# Shaping a helical minibinder against a HigB toxin

The starting design is a 94-residue minibinder that lays two helices against a HigB family toxin, part of a type II toxin-antitoxin system from Verrucomicrobiota. All structures and outcomes here come from computational prediction, and real binding may differ.

Target sequence: MVLIVRLIKRSTLREYATRFPKAVRPLDDWARLAVSGAWQNFVETRRMFPHADQIKVKSGRTVTIFNVCGNDFRLITAIHYDKQKIFVLNFLTHAEYSRNTWKNRR

Starting design: DKKLRKELKDFFKDFREQFNGIFILYKEKLKKYPKKKKAVKAQARRVFNTLLGAMIGQFKDLVKKFPKSERKKFRKEFNKEAKKAKKKFKKLIQ

Co-folded model of the target and the binder:
Amino acid sequence: MVLIVRLIKRSTLREYATRFPKAVRPLDDWARLAVSGAWQNFVETRRMFPHADQIKVKSGRTVTIFNVCGNDFRLITAIHYDKQKIFVLNFLTHAEYSRNTWKNRR
Amino acid sequence: DKKLRKELKDFFKDFREQFNGIFILYKEKLKKYPKKKKAVKAQARRVFNTLLGAMIGQFKDLVKKFPKSERKKFRKEFNKEAKKAKKKFKKLIQ
């Protein structure tokens, strides 16, 4: 059993927090939770993050989306459950997420 | 005011949901990995403590938005919910 999840491009979260200071603590909380467990599939991820969503993007890939600062932001990730890796892909305001243009680049 | 009280109500709803999710998850993991109970319990403690720390921080930031006269009763409610979560967790990892 793999007990350690690796968060790839964790430094990018600091960049997001610089752009959006209100997200500093919420992103840090998310990151610490994300690496604290070993989720084997989306069902387990959703038990930790009940509002997480999983969607298929234009490339056919599946991304996992987390709410940050309530409804203010969406953190876009790719989770490789077999490798226990989480890739940080994008951080969007609610408005950016609602426009759906981000799906075309994934 | 009305929006702020909704935020507090949603906070406690999220609190209960997330801790319940941890409870279910680790009950399932203890059953799935019976030969690795020590390792699963160690992970469960790490996850529980991390979530509790995050909720404490979120609550402190939220309660500051309320008048000082109301903060004591909200802290009592938070402490009650935290105590319930701790008791349930101890039972789970016995």

On binder helix 1, Q18, I22, I24 and L25 cover the target's R47, M48 and P50, while E28 and K29 form salt bridges with target R47 and E44. Binder helix 2 runs from target G37 past S36, L33 and D29, to where its D61 pairs with target R25. Each new design is compared with the reference, the best design so far.

## The edges of the interface

The binder is first changed by A54F+Q58V, and the predicted result is a large impairment. Binder A54 rests against target D29, and the phenylalanine extends to target P26 as well. Binder position 58 only grazes the target with either residue. A large ring beside a charged aspartate may be a poor match, though the two mutations cannot be judged separately.

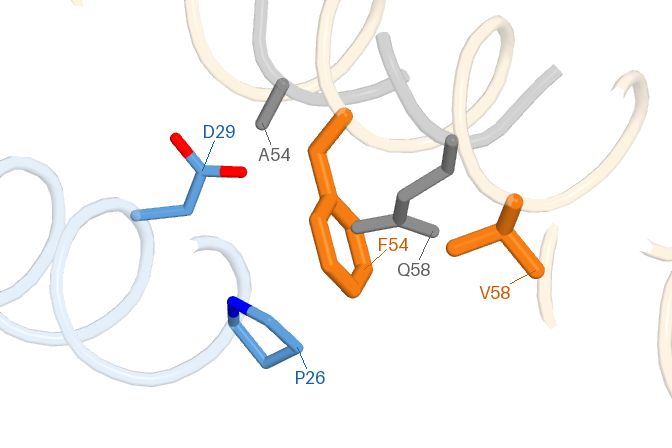
Binder mutations A54F+Q58V near target P26 and D29, with old side chains in gray, new ones in orange and target residues in blue. Dashes in these pictures mark polar contacts in a single prediction; the description keeps to bonds found in a majority of the models.

For D14N+K65R, the computed verdict is beneficial. Binder D14 only brushes target H51, and N14 makes no lasting contact, nor does either residue at binder position 65. The contacts do not explain the gain. This design becomes the reference.

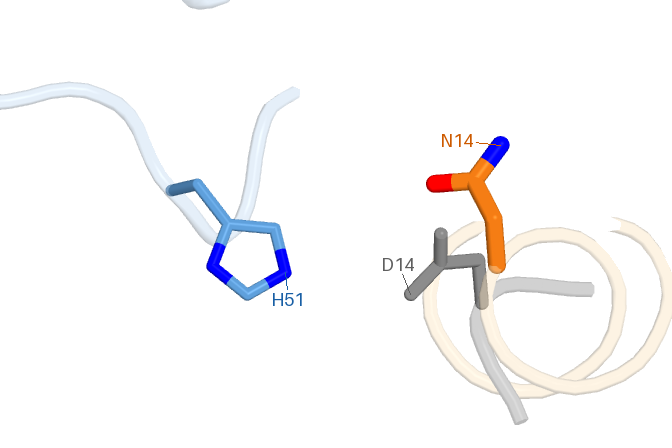
Binder mutation D14N near target H51.

## The middle of the site

The I24L+V47I mutant looks like a step backward in the model. Binder position 24 lies against target R47 either way. Binder V47 touches target S36 and W39, whereas isoleucine trades W39 for G37 and M48, and binder L25 also loses W39. Even one extra methyl group may disturb the fit here.

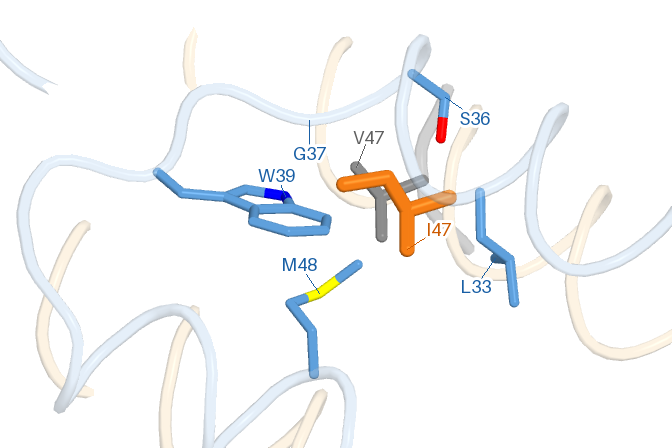
Binder mutation V47I among target L33, S36, G37, W39 and M48.

Under K29V+A54E, predicted affinity falls sharply. The model cannot place this binder with confidence, so any explanation rests on the old contacts. Valine cannot reproduce binder K29's salt bridge to target E44 or its hydrogen bond to the target A38 backbone. Glutamate at binder position 54 would also bring a negative charge up to target D29.

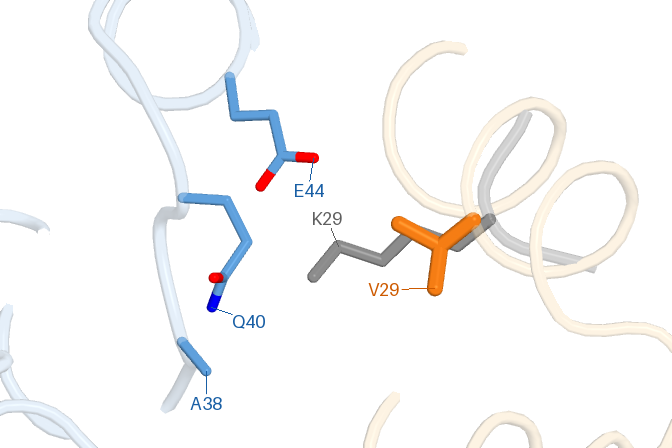
Binder mutation K29V, laid onto the earlier design's pose, with target A38, Q40 and E44.

With Q43E+L51I, binding is expected to weaken. Binder position 43 keeps target G37 and adds packing and a backbone hydrogen bond at A38. Binder position 51 keeps target L33 and adds M48, while binder E17 replaces Q18 against target P50. The added contacts bring no benefit, perhaps because a carboxylate is costly to shield from water.

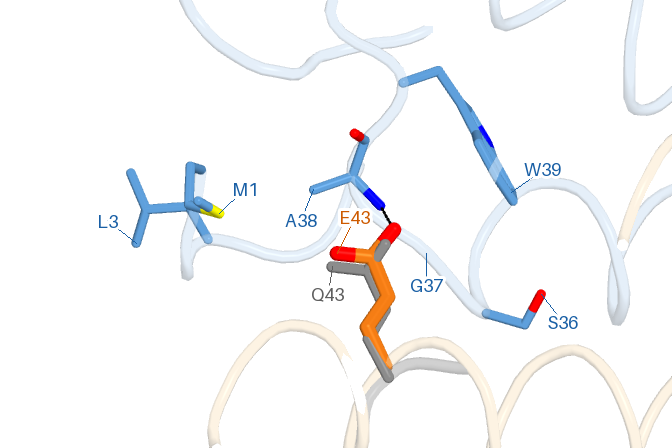
Binder mutation Q43E near target M1, L3 and S36 through W39.

The prediction for L25F+Q43H is strongly detrimental. Binder L25 lies against target W39, E44 and R47, and phenylalanine exchanges W39 for M48. Binder H43 leaves target G37 for L3 and the S36 backbone, while binder R46 loses its own hydrogen bond to that backbone. The two rings appear to unsettle the packing around this target loop.

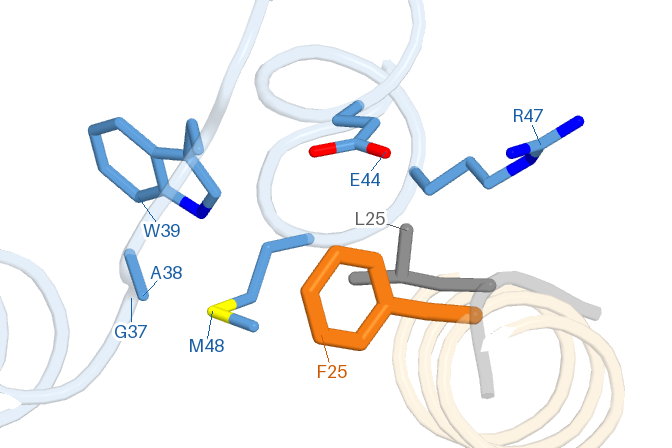
Binder mutation L25F with target G37, A38, W39, E44, R47 and M48.

I22L+T50H looks like a wash in the prediction. Leucine at binder position 22 still covers target M48. Histidine at binder position 50 keeps target R32 and L33, though it gives up the threonine's contact with S36. Both positions seem to allow some variation, and the reference stays as it is.

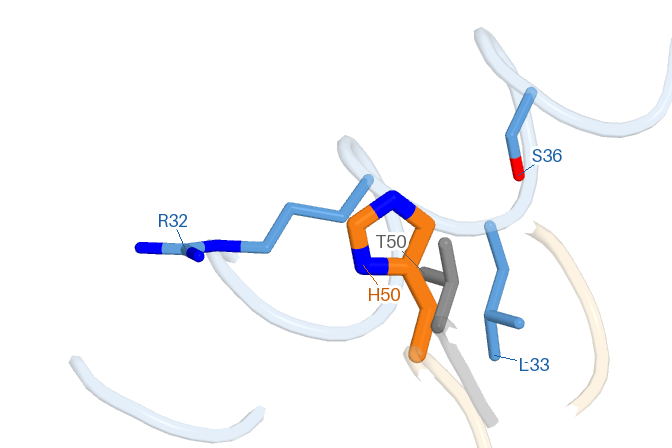
Binder mutation T50H beside target R32, L33 and S36.

## Along the two helices

Under L25R+D61M, computed affinity drops steeply. The binder's new arginine forms a salt bridge with target E44 and hydrogen bonds to the backbone of target G37 and A38, but abandons W39 and R47. Binder M61 cannot keep the aspartate's salt bridge to target R25. The new polar bonds apparently do not repay the lost packing and charge pair.

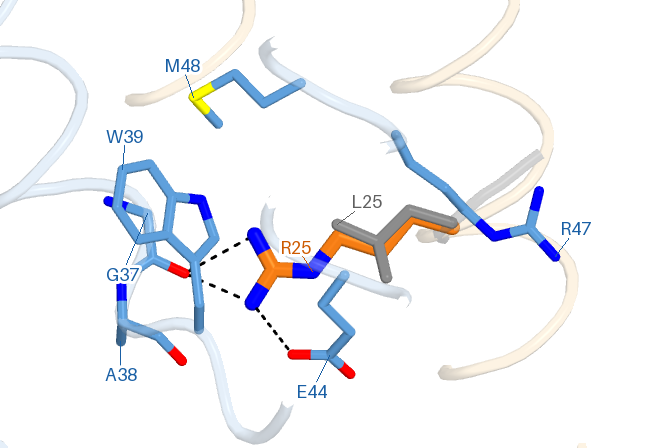
Binder mutation L25R with target G37, A38, W39, E44, R47 and M48.

The binder is next changed by A54K+D61Q, with impaired binding predicted. Lysine at binder position 54 might seem a natural partner for target D29, yet it touches that residue without forming a salt bridge. Binder Q61 loses the pairing with target R25, so a charge pair is removed and none replaces it.

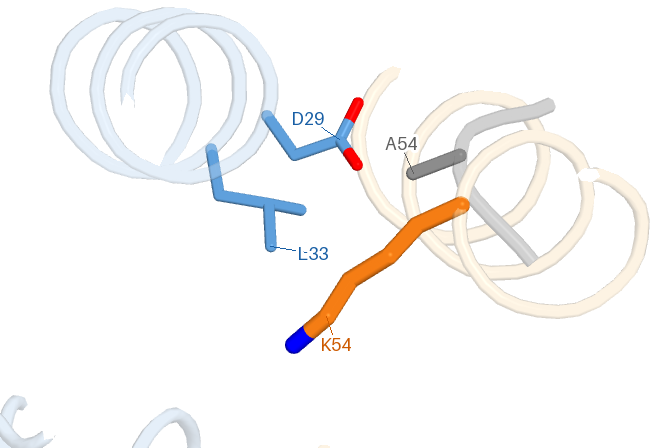
Binder mutation A54K near target D29 and L33.

For V47F+T50S, the modelled verdict is highly unfavorable. Binder F47 spreads across target L33, S36, G37 and M48 but, like isoleucine, loses W39. Binder S50 hydrogen bonds to target S36 while giving up the threonine's packing on R32 and L33. Too much bulk at one position and too little at the other is a plausible reading.

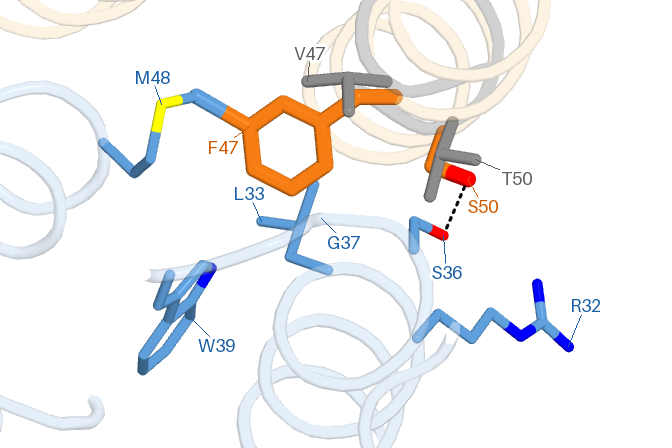
Binder mutations V47F+T50S with target R32, L33, S36, G37, W39 and M48.

The L25M+G57Q mutant comes out as a predicted setback. Binder M25 retains target E44 and R47 but misses W39, as phenylalanine and arginine do, which suggests that leucine's shape matters more than hydrophobicity alone. Binder Q57 reaches target R25, which glycine only skims, without rescuing the design.

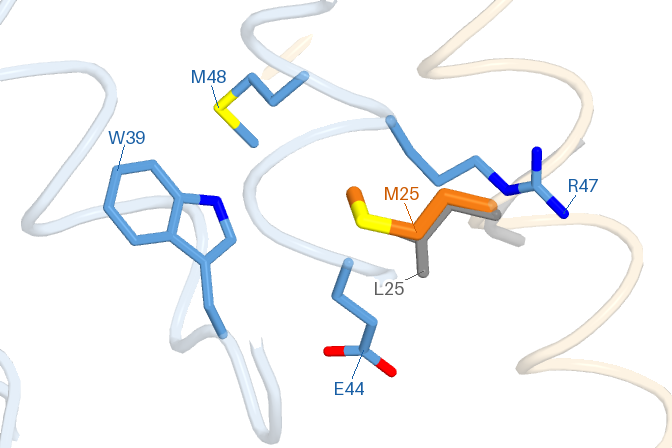
Binder mutation L25M with target W39, E44, R47 and M48.

Under E28Y+G57M, expected affinity moves far downward. Binder E28's salt bridge to target R47 disappears, and the tyrosine merely grazes target E44. Binder M57 leans on target R25, but binder I22 and L25 lose target M48 and W39. Helix 1 may depend on that charge pair to stay seated.

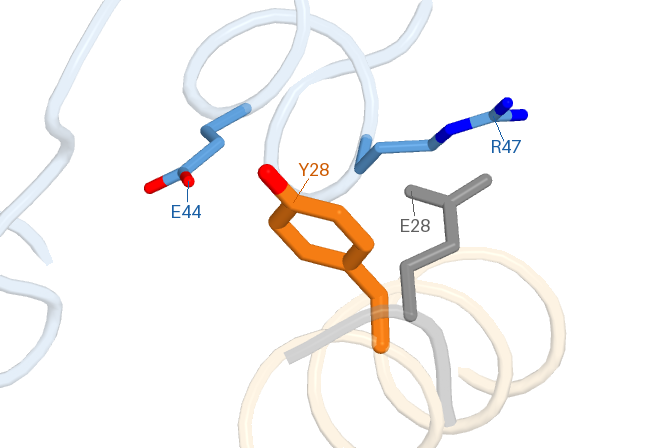
Binder mutation E28Y near target E44 and R47.

Changing the binder by G21L+V47I brings a severe predicted impairment. No reliable bound arrangement emerges. In the reference, binder G21 just brushes target R47, and there may be no room for leucine. Isoleucine at binder position 47 has already featured in a weaker prediction, so either mutation could contribute.

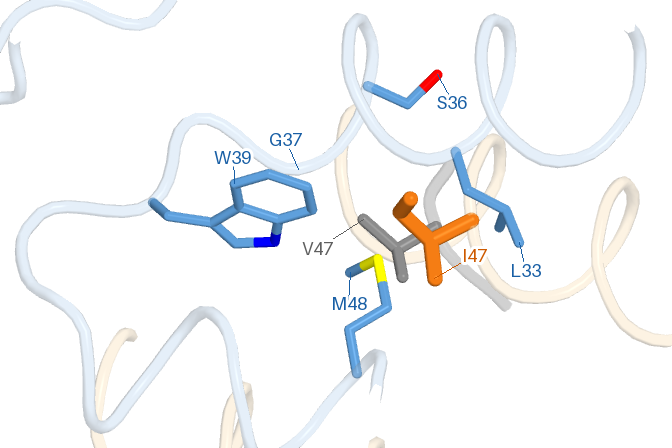
Binder mutation V47I with target L33, S36, G37, W39 and M48.

## The L33 patch and the flanking contacts

For L51R+A54V, the predicted verdict is favorable. Binder R51 keeps the leucine's contact with target L33 and adds a hydrogen bond to the target M48 backbone, a bond that binder Q18 gives up. Arginine suits such a spot because it has a nonpolar stem and a hydrogen-donating tip. Binder V54 touches target L33 as well as D29, plausibly filling space without the bulk of phenylalanine or the charge of glutamate or lysine. Elsewhere, binder Y33 and V40 settle against target M1. This design becomes the reference, with both mutations added to D14N+K65R.

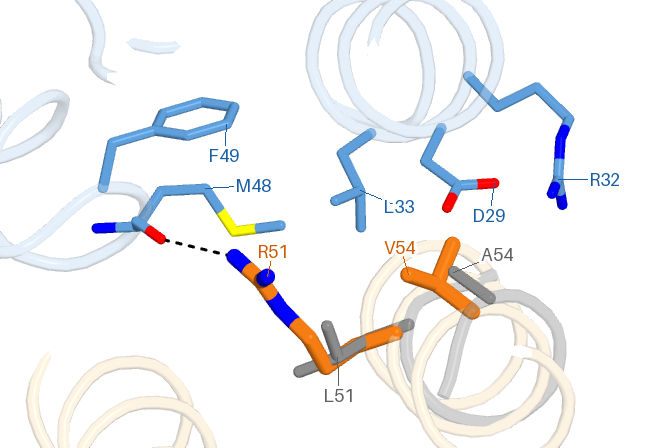
Binder mutations L51R+A54V with target D29, R32, L33, M48 and F49.

E28M+K29R looks like a loss of ground in the model. Binder R29 preserves the lysine's bonds to target E44 and A38 and adds one to the G37 backbone. Binder M28, however, makes no stable contact, and binder L25 also slips off target R47. As with tyrosine at binder position 28, the missing salt bridge is the likelier cause.

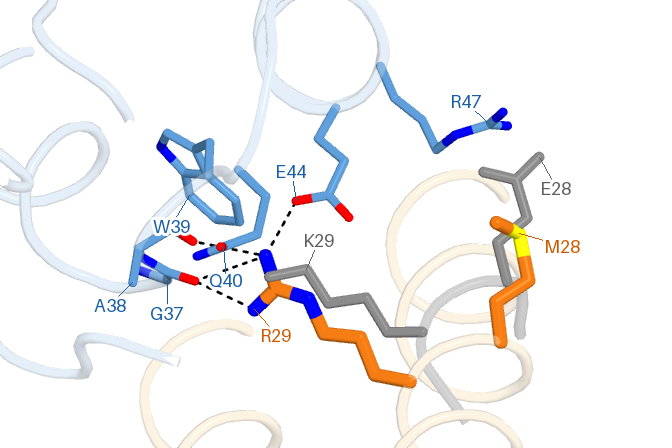
Binder mutations E28M+K29R with target G37 through Q40, E44 and R47.

Under K36Q+R51M, predicted affinity declines. Binder position 36, in the connecting loop, hardly touches target M1 with either residue. Binder M51 still lies against target L33, but its side chain cannot donate a hydrogen bond to the M48 backbone. This supports a role for the arginine's tip, although the loop mutation may also count.

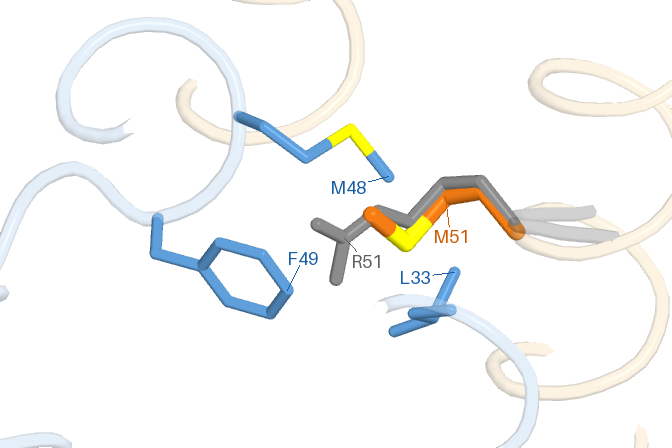
Binder mutation R51M with target L33, M48 and F49.

The binder is changed by Y33N+V54A, and the expected consequence is weaker binding. Binder N33 loses the tyrosine's hold on target M1, and binder A54 keeps target D29 but no longer reaches L33. Both mutations remove nonpolar contact, and their shares of the loss cannot be separated.

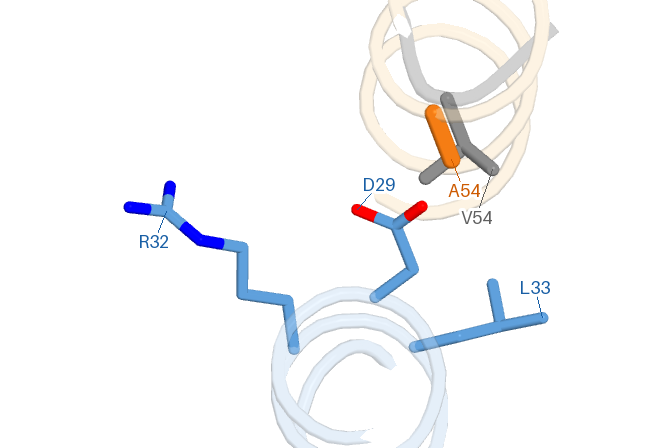
Binder mutation V54A near target D29, R32 and L33.

## What the target asks of a binder

The best design overall carries D14N+L51R+A54V+K65R. It is predicted to bind better than the starting design, and its interface is modelled with confidence.

Final design: DKKLRKELKDFFKNFREQFNGIFILYKEKLKKYPKKKKAVKAQARRVFNTRLGVMIGQFKDLVKRFPKSERKKFRKEFNKEAKKAKKKFKKLIQ

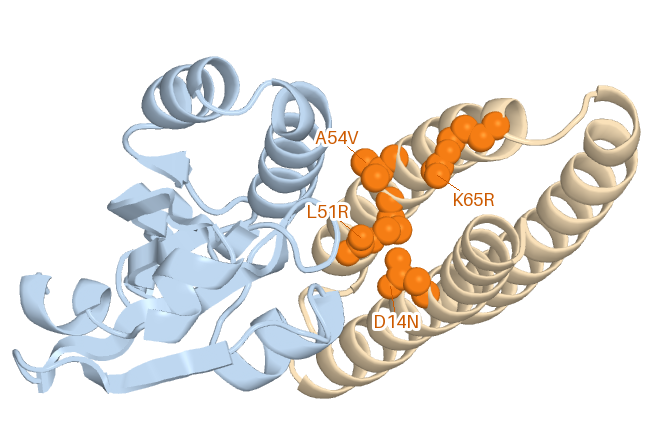
The whole final complex, with the target in pale blue, the binder in pale orange and side chains that differ from the start as orange spheres.

Because the mutations come in pairs, preferences at single positions remain inferences. The predictions favor a closely fitted nonpolar center, with binder L25 and V47 against target W39 and a compact valine at binder position 54 against target L33. Binder position 51 does best with arginine, which both covers target L33 and bonds to the M48 backbone. Leucine appears acceptable in place of binder I22, as does histidine in place of T50.

Around this center, the predictions favor keeping three charge pairs: binder E28 with target R47, binder K29 with target E44, and binder D61 with target R25. Binder Q43 and R46 supply hydrogen bonds to the backbone of the target's loop and helix end, and binder Y33 covers target M1.

The predictions argue against removing those salt bridges, replacing binder L25, enlarging binder G21, V47 or G57, and placing a ring or a charge at binder position 54. Extra contacts often fail to help in these models, especially when they displace the packing on target W39.